Client: The target is TTK protein kinase: MEAEDLSGRELTIDSIMNKVRDIKNKFKNEDLTDELSLNKVSADTTGTVNQIMMLANNPEDWLNFLIKLEKNSVPLNDALLNKLIGRYSQAIEALPPDKYGQNESFAQIQVRFAELKAIQEPDDARDYFQMARANCKKFAFVHISFAQFELSQGNFK

The starting minibinder is: SYSPAEIRAVILRIQKADLADLERAAQALMRSSDPERSARLRAQIRQYLNEIDDLEEIRQAMS

Backbone model:
């Protein structure tokens, strides 16, 4: 898929067929080792990413995925921001804070989610910073990130 | 649990299945003259393309 935004624009048949050809060429020489059978991806809806990540669920893999997704979301628009927030939310939901509250990658996910919410809706973001602080108390950067947010909002307490 | 290589292989299999479904949807779009059906097919195509891209980012993150 091109880095260019296709939202609000109808895909032409020619552009679709060019994408199909490009993707076919990309996968032509890939390794086809058949080690796993997942149940069918029949609806191919929003659950496939979660199913894959749950095969070896850990904060480091979630964070690596989210960082790469964010790098590929530049320049950021409202649709891409919503998608990013949704993926961070999936990661937070998949990773129990009781298990991972002392994990640095988990803390990074928590903080970045709050920062993205602050871009989307600053009035809602404070609660997410406080959640990150409650779940990940040992990491100074979590508390610093909240302080930076409060300063940006004109709060000096 | 599964190794990164096993997970990458599963991802590639899903991406290839999505590509096959994408190609069928594109062929159906070429034959469609109904604006509502064409709009649904374009939405399906966009969804397949998005999933292929998301899975590619996961596949590269597993390496």

Consultant: All structures and outcomes here are computed predictions, not measurements.

Client: In the binder, helix 1's Arg13 hydrogen-bonds to target Leu36's backbone, and helix 2's Ala61 rests against target Asn64, Phe65 and Lys68. Real talk, is R13W with A61G bad news?

Consultant: Yes, predicted binding suffers badly, and no reliable pose emerges. Tryptophan may crowd the interface, while glycine may loosen the helix.

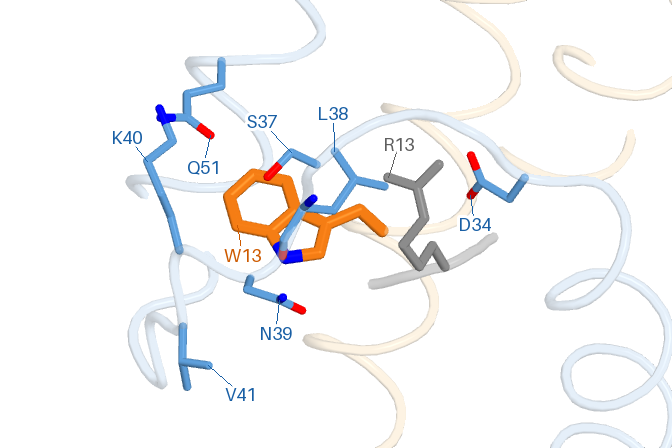
R13W near target Ser37 and Leu38, with the old side chain gray, the new orange and target residues blue. Throughout, dashed lines are the polar contacts of just the one model drawn; a bond that most other predictions lack is treated as absent in the text.

Client: Binder Lys16 touches target Phe27 and Leu32; binder Asp54 salt-bridges target Lys83 and Arg87. After K16V and D54L, does it attach better?

Consultant: No, it is predicted to attach far less well, and its placement is uncertain. Leucine cannot pair with those positive charges, which may contribute.

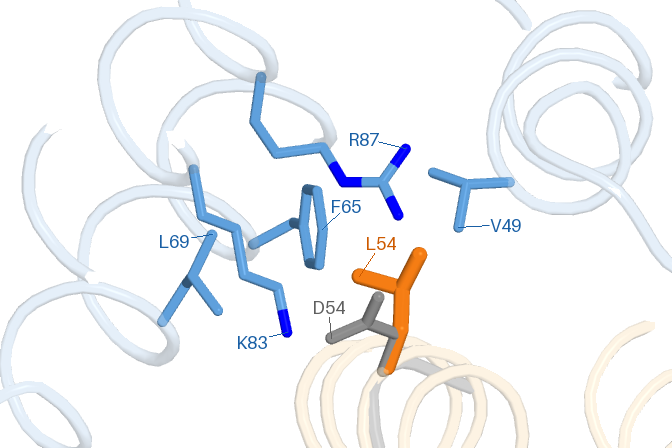
D54L, overlaid on the earlier pose, near target Lys83 and Arg87.

Client: Binder Ala9 grazes target Glu35, and binder Asp53 touches target Met1. A9L with D53L: keep, cut, or indifferent?

Consultant: Indifferent; computed binding is flat. The leucines meet target Thr33 and Met1 respectively, perhaps burying too little to matter.

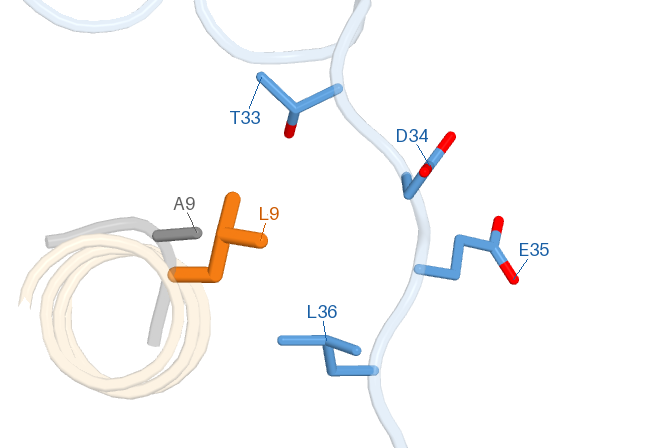
A9L near target Thr33 and Glu35.

Client: Binder Leu19 nestles against target Val20, Ile23 and Lys24; binder Gln47 skims target Asp44 and Thr45. How do L19Y and Q47D change binding?

Consultant: They erode predicted binding, leaving no dependable pose. Tyrosine may be too large for leucine's spot.

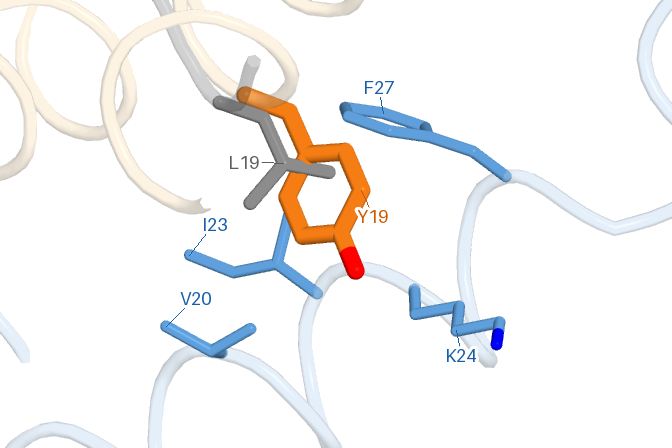
L19Y near target Val20, Ile23 and Lys24.

Client: Binder Glu6 brushes target Leu36, and binder Leu49 contacts target Met1 and Lys19. Is E6I with L49Y bad news?

Consultant: Yes, modelled binding suffers greatly. Without a trustworthy pose, contacts cannot explain why.

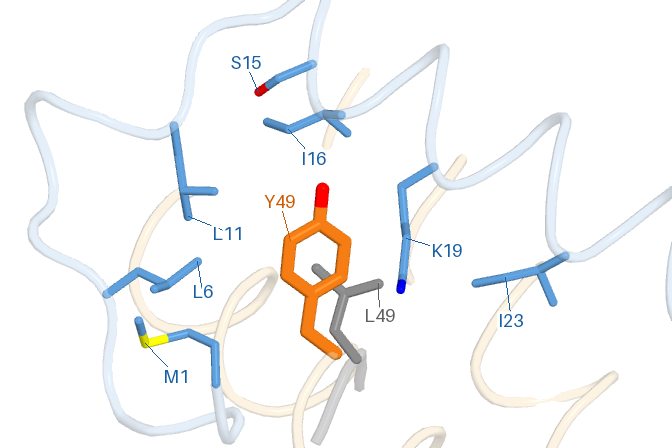
L49Y near target Met1 and Lys19.

Client: Binder Glu51 hydrogen-bonds to target Thr48, and binder Glu56 salt-bridges target Lys26. Do E51Y and E56W improve attachment?

Consultant: No, predicted attachment is much weaker, with no settled pose. Bulky aromatics probably replace these polar interactions poorly.

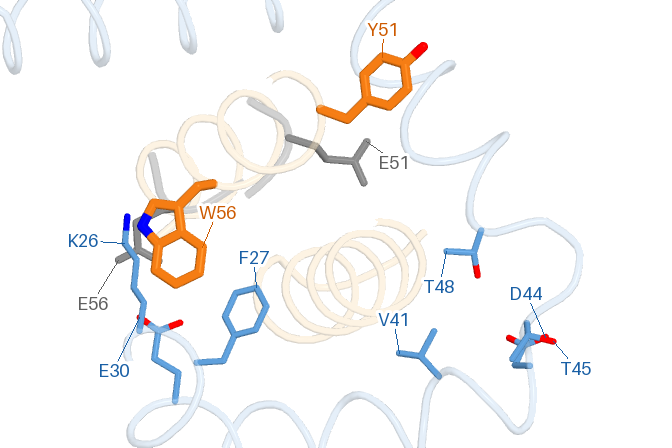
E56W and E51Y near target Lys26 and Thr48.

Client: Binder Ile14 touches target Thr48; binder Glu57 lies against target Phe65 and Leu69 and hydrogen-bonds to Asn72. Your call on I14Q with E57I?

Consultant: Keep; predicted binding improves, making this the best design so far. Gln14 retains the Thr48 contact, and Ile57 meets target Phe65, Lys68 and Leu69. That largely oily patch plausibly prefers isoleucine, though either mutation could be responsible.

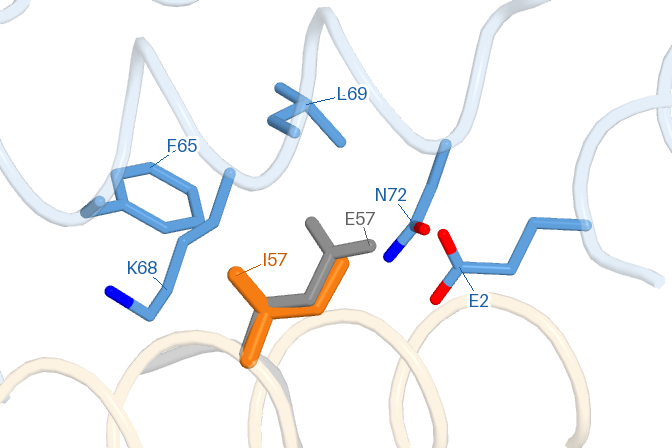
E57I near target Phe65, Lys68 and Leu69.

Client: In that design, binder Arg13 salt-bridges target Glu35, and binder Gln15 touches target Phe27. What do R13L and Q15I do?

Consultant: They leave expected binding about as is. Leu13 reaches target Leu32 and Ile15 stays on Phe27, so nonpolar contact may offset the lost bridge.

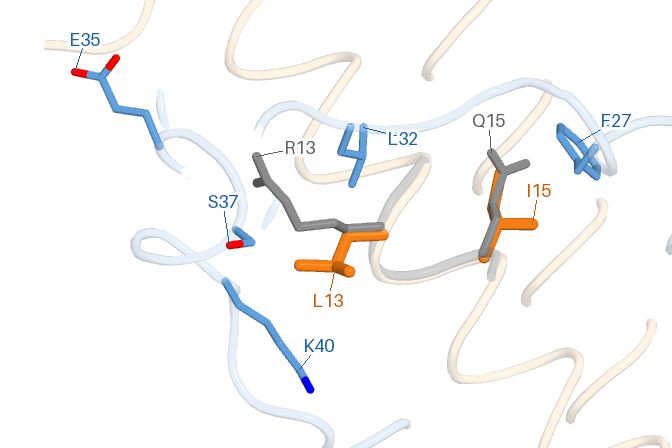
R13L and Q15I near target Phe27, Leu32 and Glu35.

Client: Binder Ile45 touches target Ile16, and binder Ile57 covers the target's Phe65 patch. Is I45F with I57E bad news?

Consultant: Yes, predicted binding drops sharply. Phe45 contacts target Leu11, Ile16 and Val20, while Glu57 regains target Asn72 but loses Lys68 and Leu69. The pose shifts, and binder Arg42 loses its bridge to target Glu10. Both crowding and poorer nonpolar coverage could contribute.

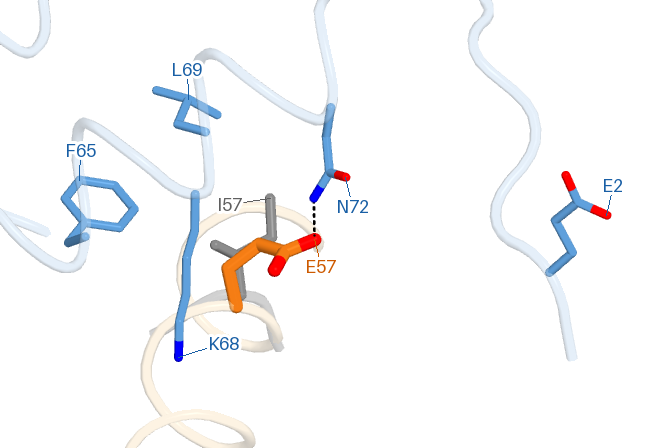
I57E near target Phe65 and Asn72.

Client: Binder Ile7 rests on target Leu55 and Ala56, with binder Ile57 still on its patch. Is attachment better after I7W and I57F?

Consultant: No, it is predicted to be about as before. Trp7 adds target Ile52 and Phe57 adds target Asn72, but contacts with target Thr48 are lost elsewhere, possibly cancelling any gain.

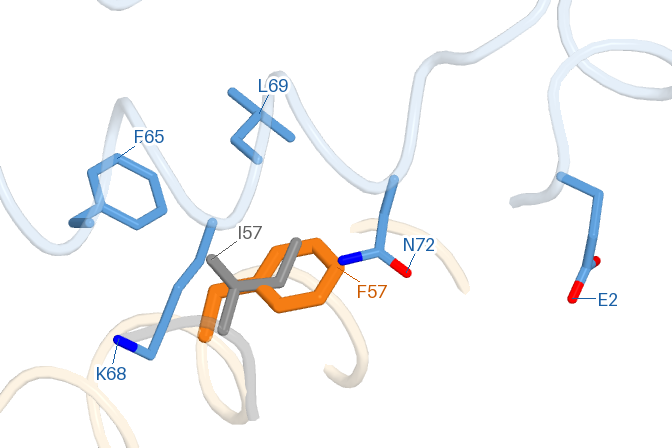
I57F near target Phe65, Leu69 and Asn72.

Client: Binder Arg13 pairs with target Glu35; binder Ile58, in helix 2, touches target Val49, Met53 and Phe65. Keep or cut R13T with I58F?

Consultant: Keep; computed binding improves, and both join the best design so far. Thr13 only grazes target Leu38, while Phe58 sits among target Met53, Ala56, Trp62 and Phe65. The ring may fill this hydrophobic site better, though its effect is not isolated.

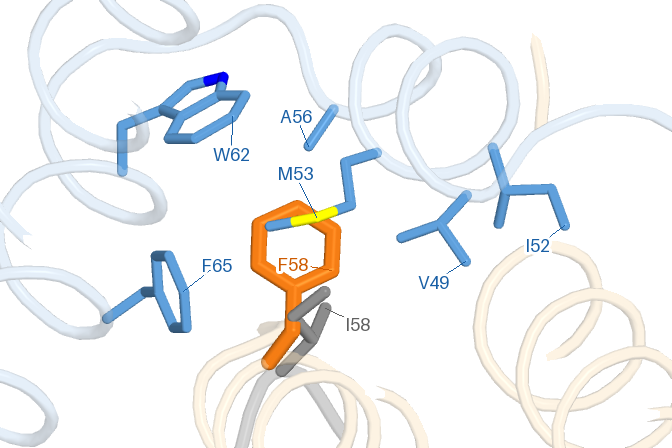
I58F near target Met53, Trp62 and Phe65.

Client: Binder Asp53 skims target Met1 and Glu2; binder Ala61 touches target Asn64 and Phe65, with a backbone hydrogen bond to Asn64. How do D53S and A61I affect binding?

Consultant: Predicted binding hardly moves. Ser53 meets Met1 and Ile61 keeps the same neighbors, suggesting that extra bulk there adds little.

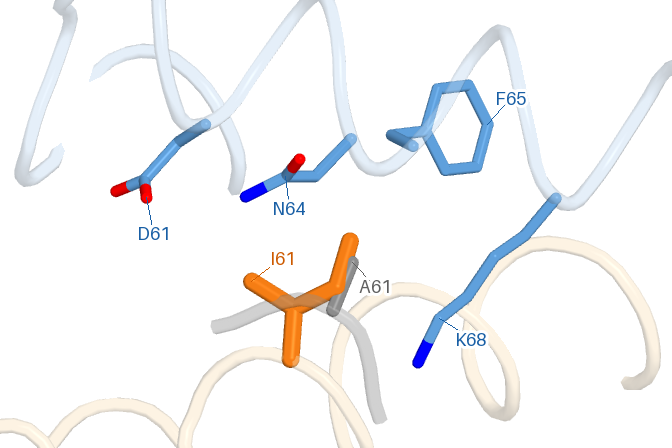
A61I near target Asn64 and Phe65.

Client: Binder Glu51 touches target Val49, and binder Asp54 bridges target Lys83 and Arg87. Is E51I with D54Q bad news?

Consultant: Yes, modelled binding suffers heavily. Ile51 makes no lasting contact, and Gln54 keeps only a hydrogen bond to Arg87. Losing negative charge beside those basic residues is a likely cause.

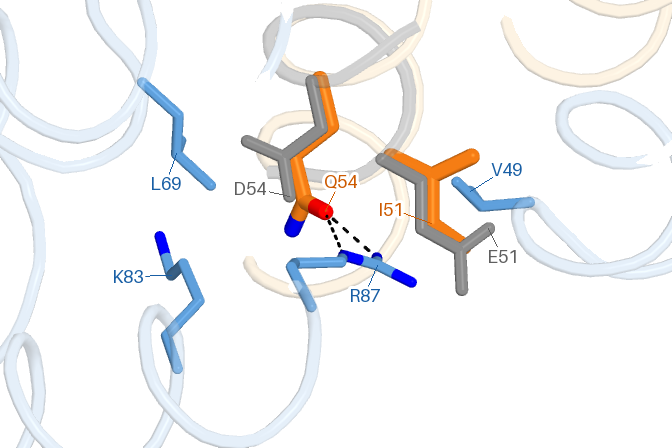
D54Q and E51I near target Val49, Lys83 and Arg87.

Client: Binder Val10 contacts target Val41 and Ile52; binder Asn50 brushes target Asp5. Does it attach better with V10R and N50D?

Consultant: No, predicted attachment is about the same. Arg10 merely grazes target Val41, Ile52 and Leu55, and Asp50 has no stable partner. The contacts don't explain why this is tolerated.

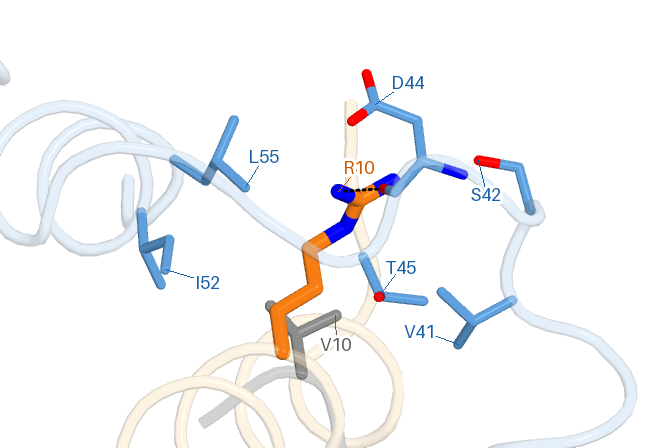
V10R near target Val41, Ile52 and Leu55.

Client: Binder Met62 lies against target Ala56 and Asp61, and binder Asn50 still brushes target Asp5. Your call on N50D with M62F?

Consultant: Cut; predicted binding worsens. Asp50 again lacks a partner and Phe62 keeps methionine's neighbors, but binder Phe58 loses target Trp62 and binder Ile7 loses target Leu55. Since N50D is tolerated alongside V10R, suspicion falls on the rigid ring.

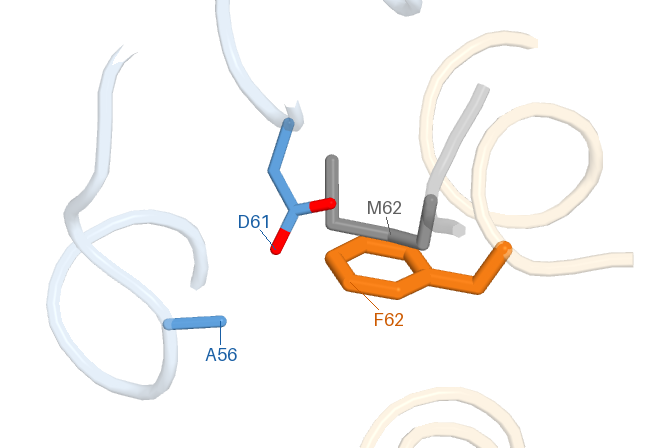
M62F near target Ala56 and Asp61.

Client: Binder Ile11 scarcely reaches target Ile52, and binder Asp54 bridges target Lys83 and Arg87. What do I11A and D54E do?

Consultant: They boost predicted binding greatly, giving the best design so far. Ala11 still grazes Ile52, Glu54 bridges only Arg87, and binder Asn50 now hydrogen-bonds to Lys83. The longer acid or the smaller alanine may let the helices seat better.

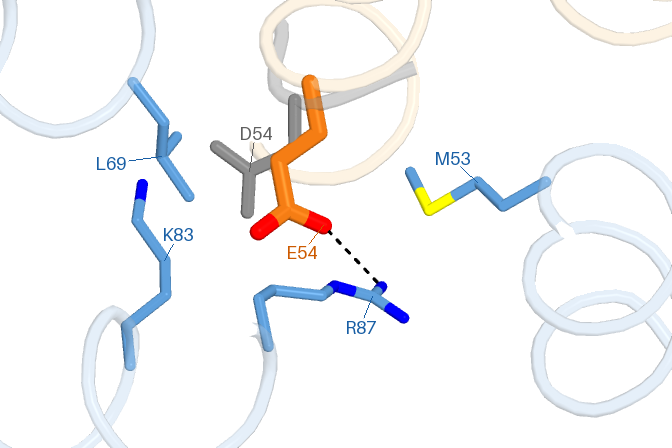
D54E near target Lys83 and Arg87.

Client: Binder Tyr2, in a loop, touches target Leu55, and binder Gln60 skims target Lys68. Is Y2F with Q60D bad news?

Consultant: No, it's neutral news for predicted binding. Phe2 adds target Thr45, and Asp60 salt-bridges Lys68. Competition from water may make that bridge worth little.

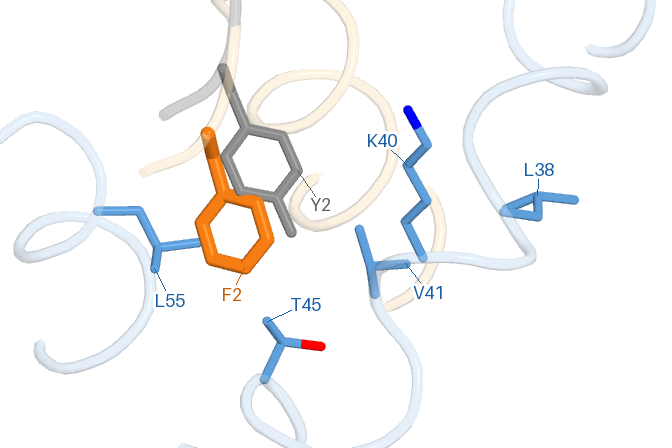
Y2F near target Thr45 and Leu55.

Client: Which design ranks highest overall?

Consultant: The one carrying I11A, R13T, I14Q, D54E, E57I and I58F, predicted to bind far better than the start: SYSPAEIRAVALTQQKADLADLERAAQALMRSSDPERSARLRAQIRQYLNEIDELEIFRQAMS

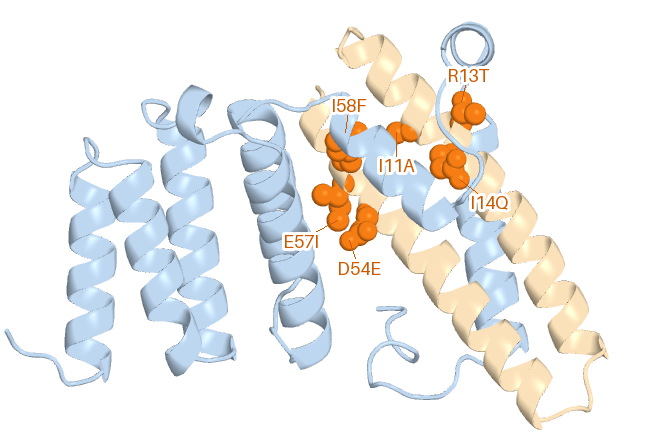
The final complex, target pale blue and binder pale orange, with side chains that differ from the start as orange spheres.

Client: What does this target want from a binder?

Consultant: The predictions favor hydrophobic side chains at binder positions 57 and 58, around target Phe65, and an acid at 54 facing target Arg87; the top design uses isoleucine, phenylalanine and glutamate. It also keeps binder Leu19, Ile45 and Leu49 against the target helix spanning Ile16 to Phe27, while binder Glu23, Arg42, Glu56 and Arg59 pair with target Lys24, Glu10, Lys26 and Glu30 respectively.

Because the mutations come in pairs, single-position lessons remain inferences. Still, the predictions argue against neutralizing binder position 54, placing glycine at 61, or putting aromatics at 19, 45, 49, 51, 56 or 62. Added contacts at 2, 7, 9 or 60 bring no clear predicted benefit.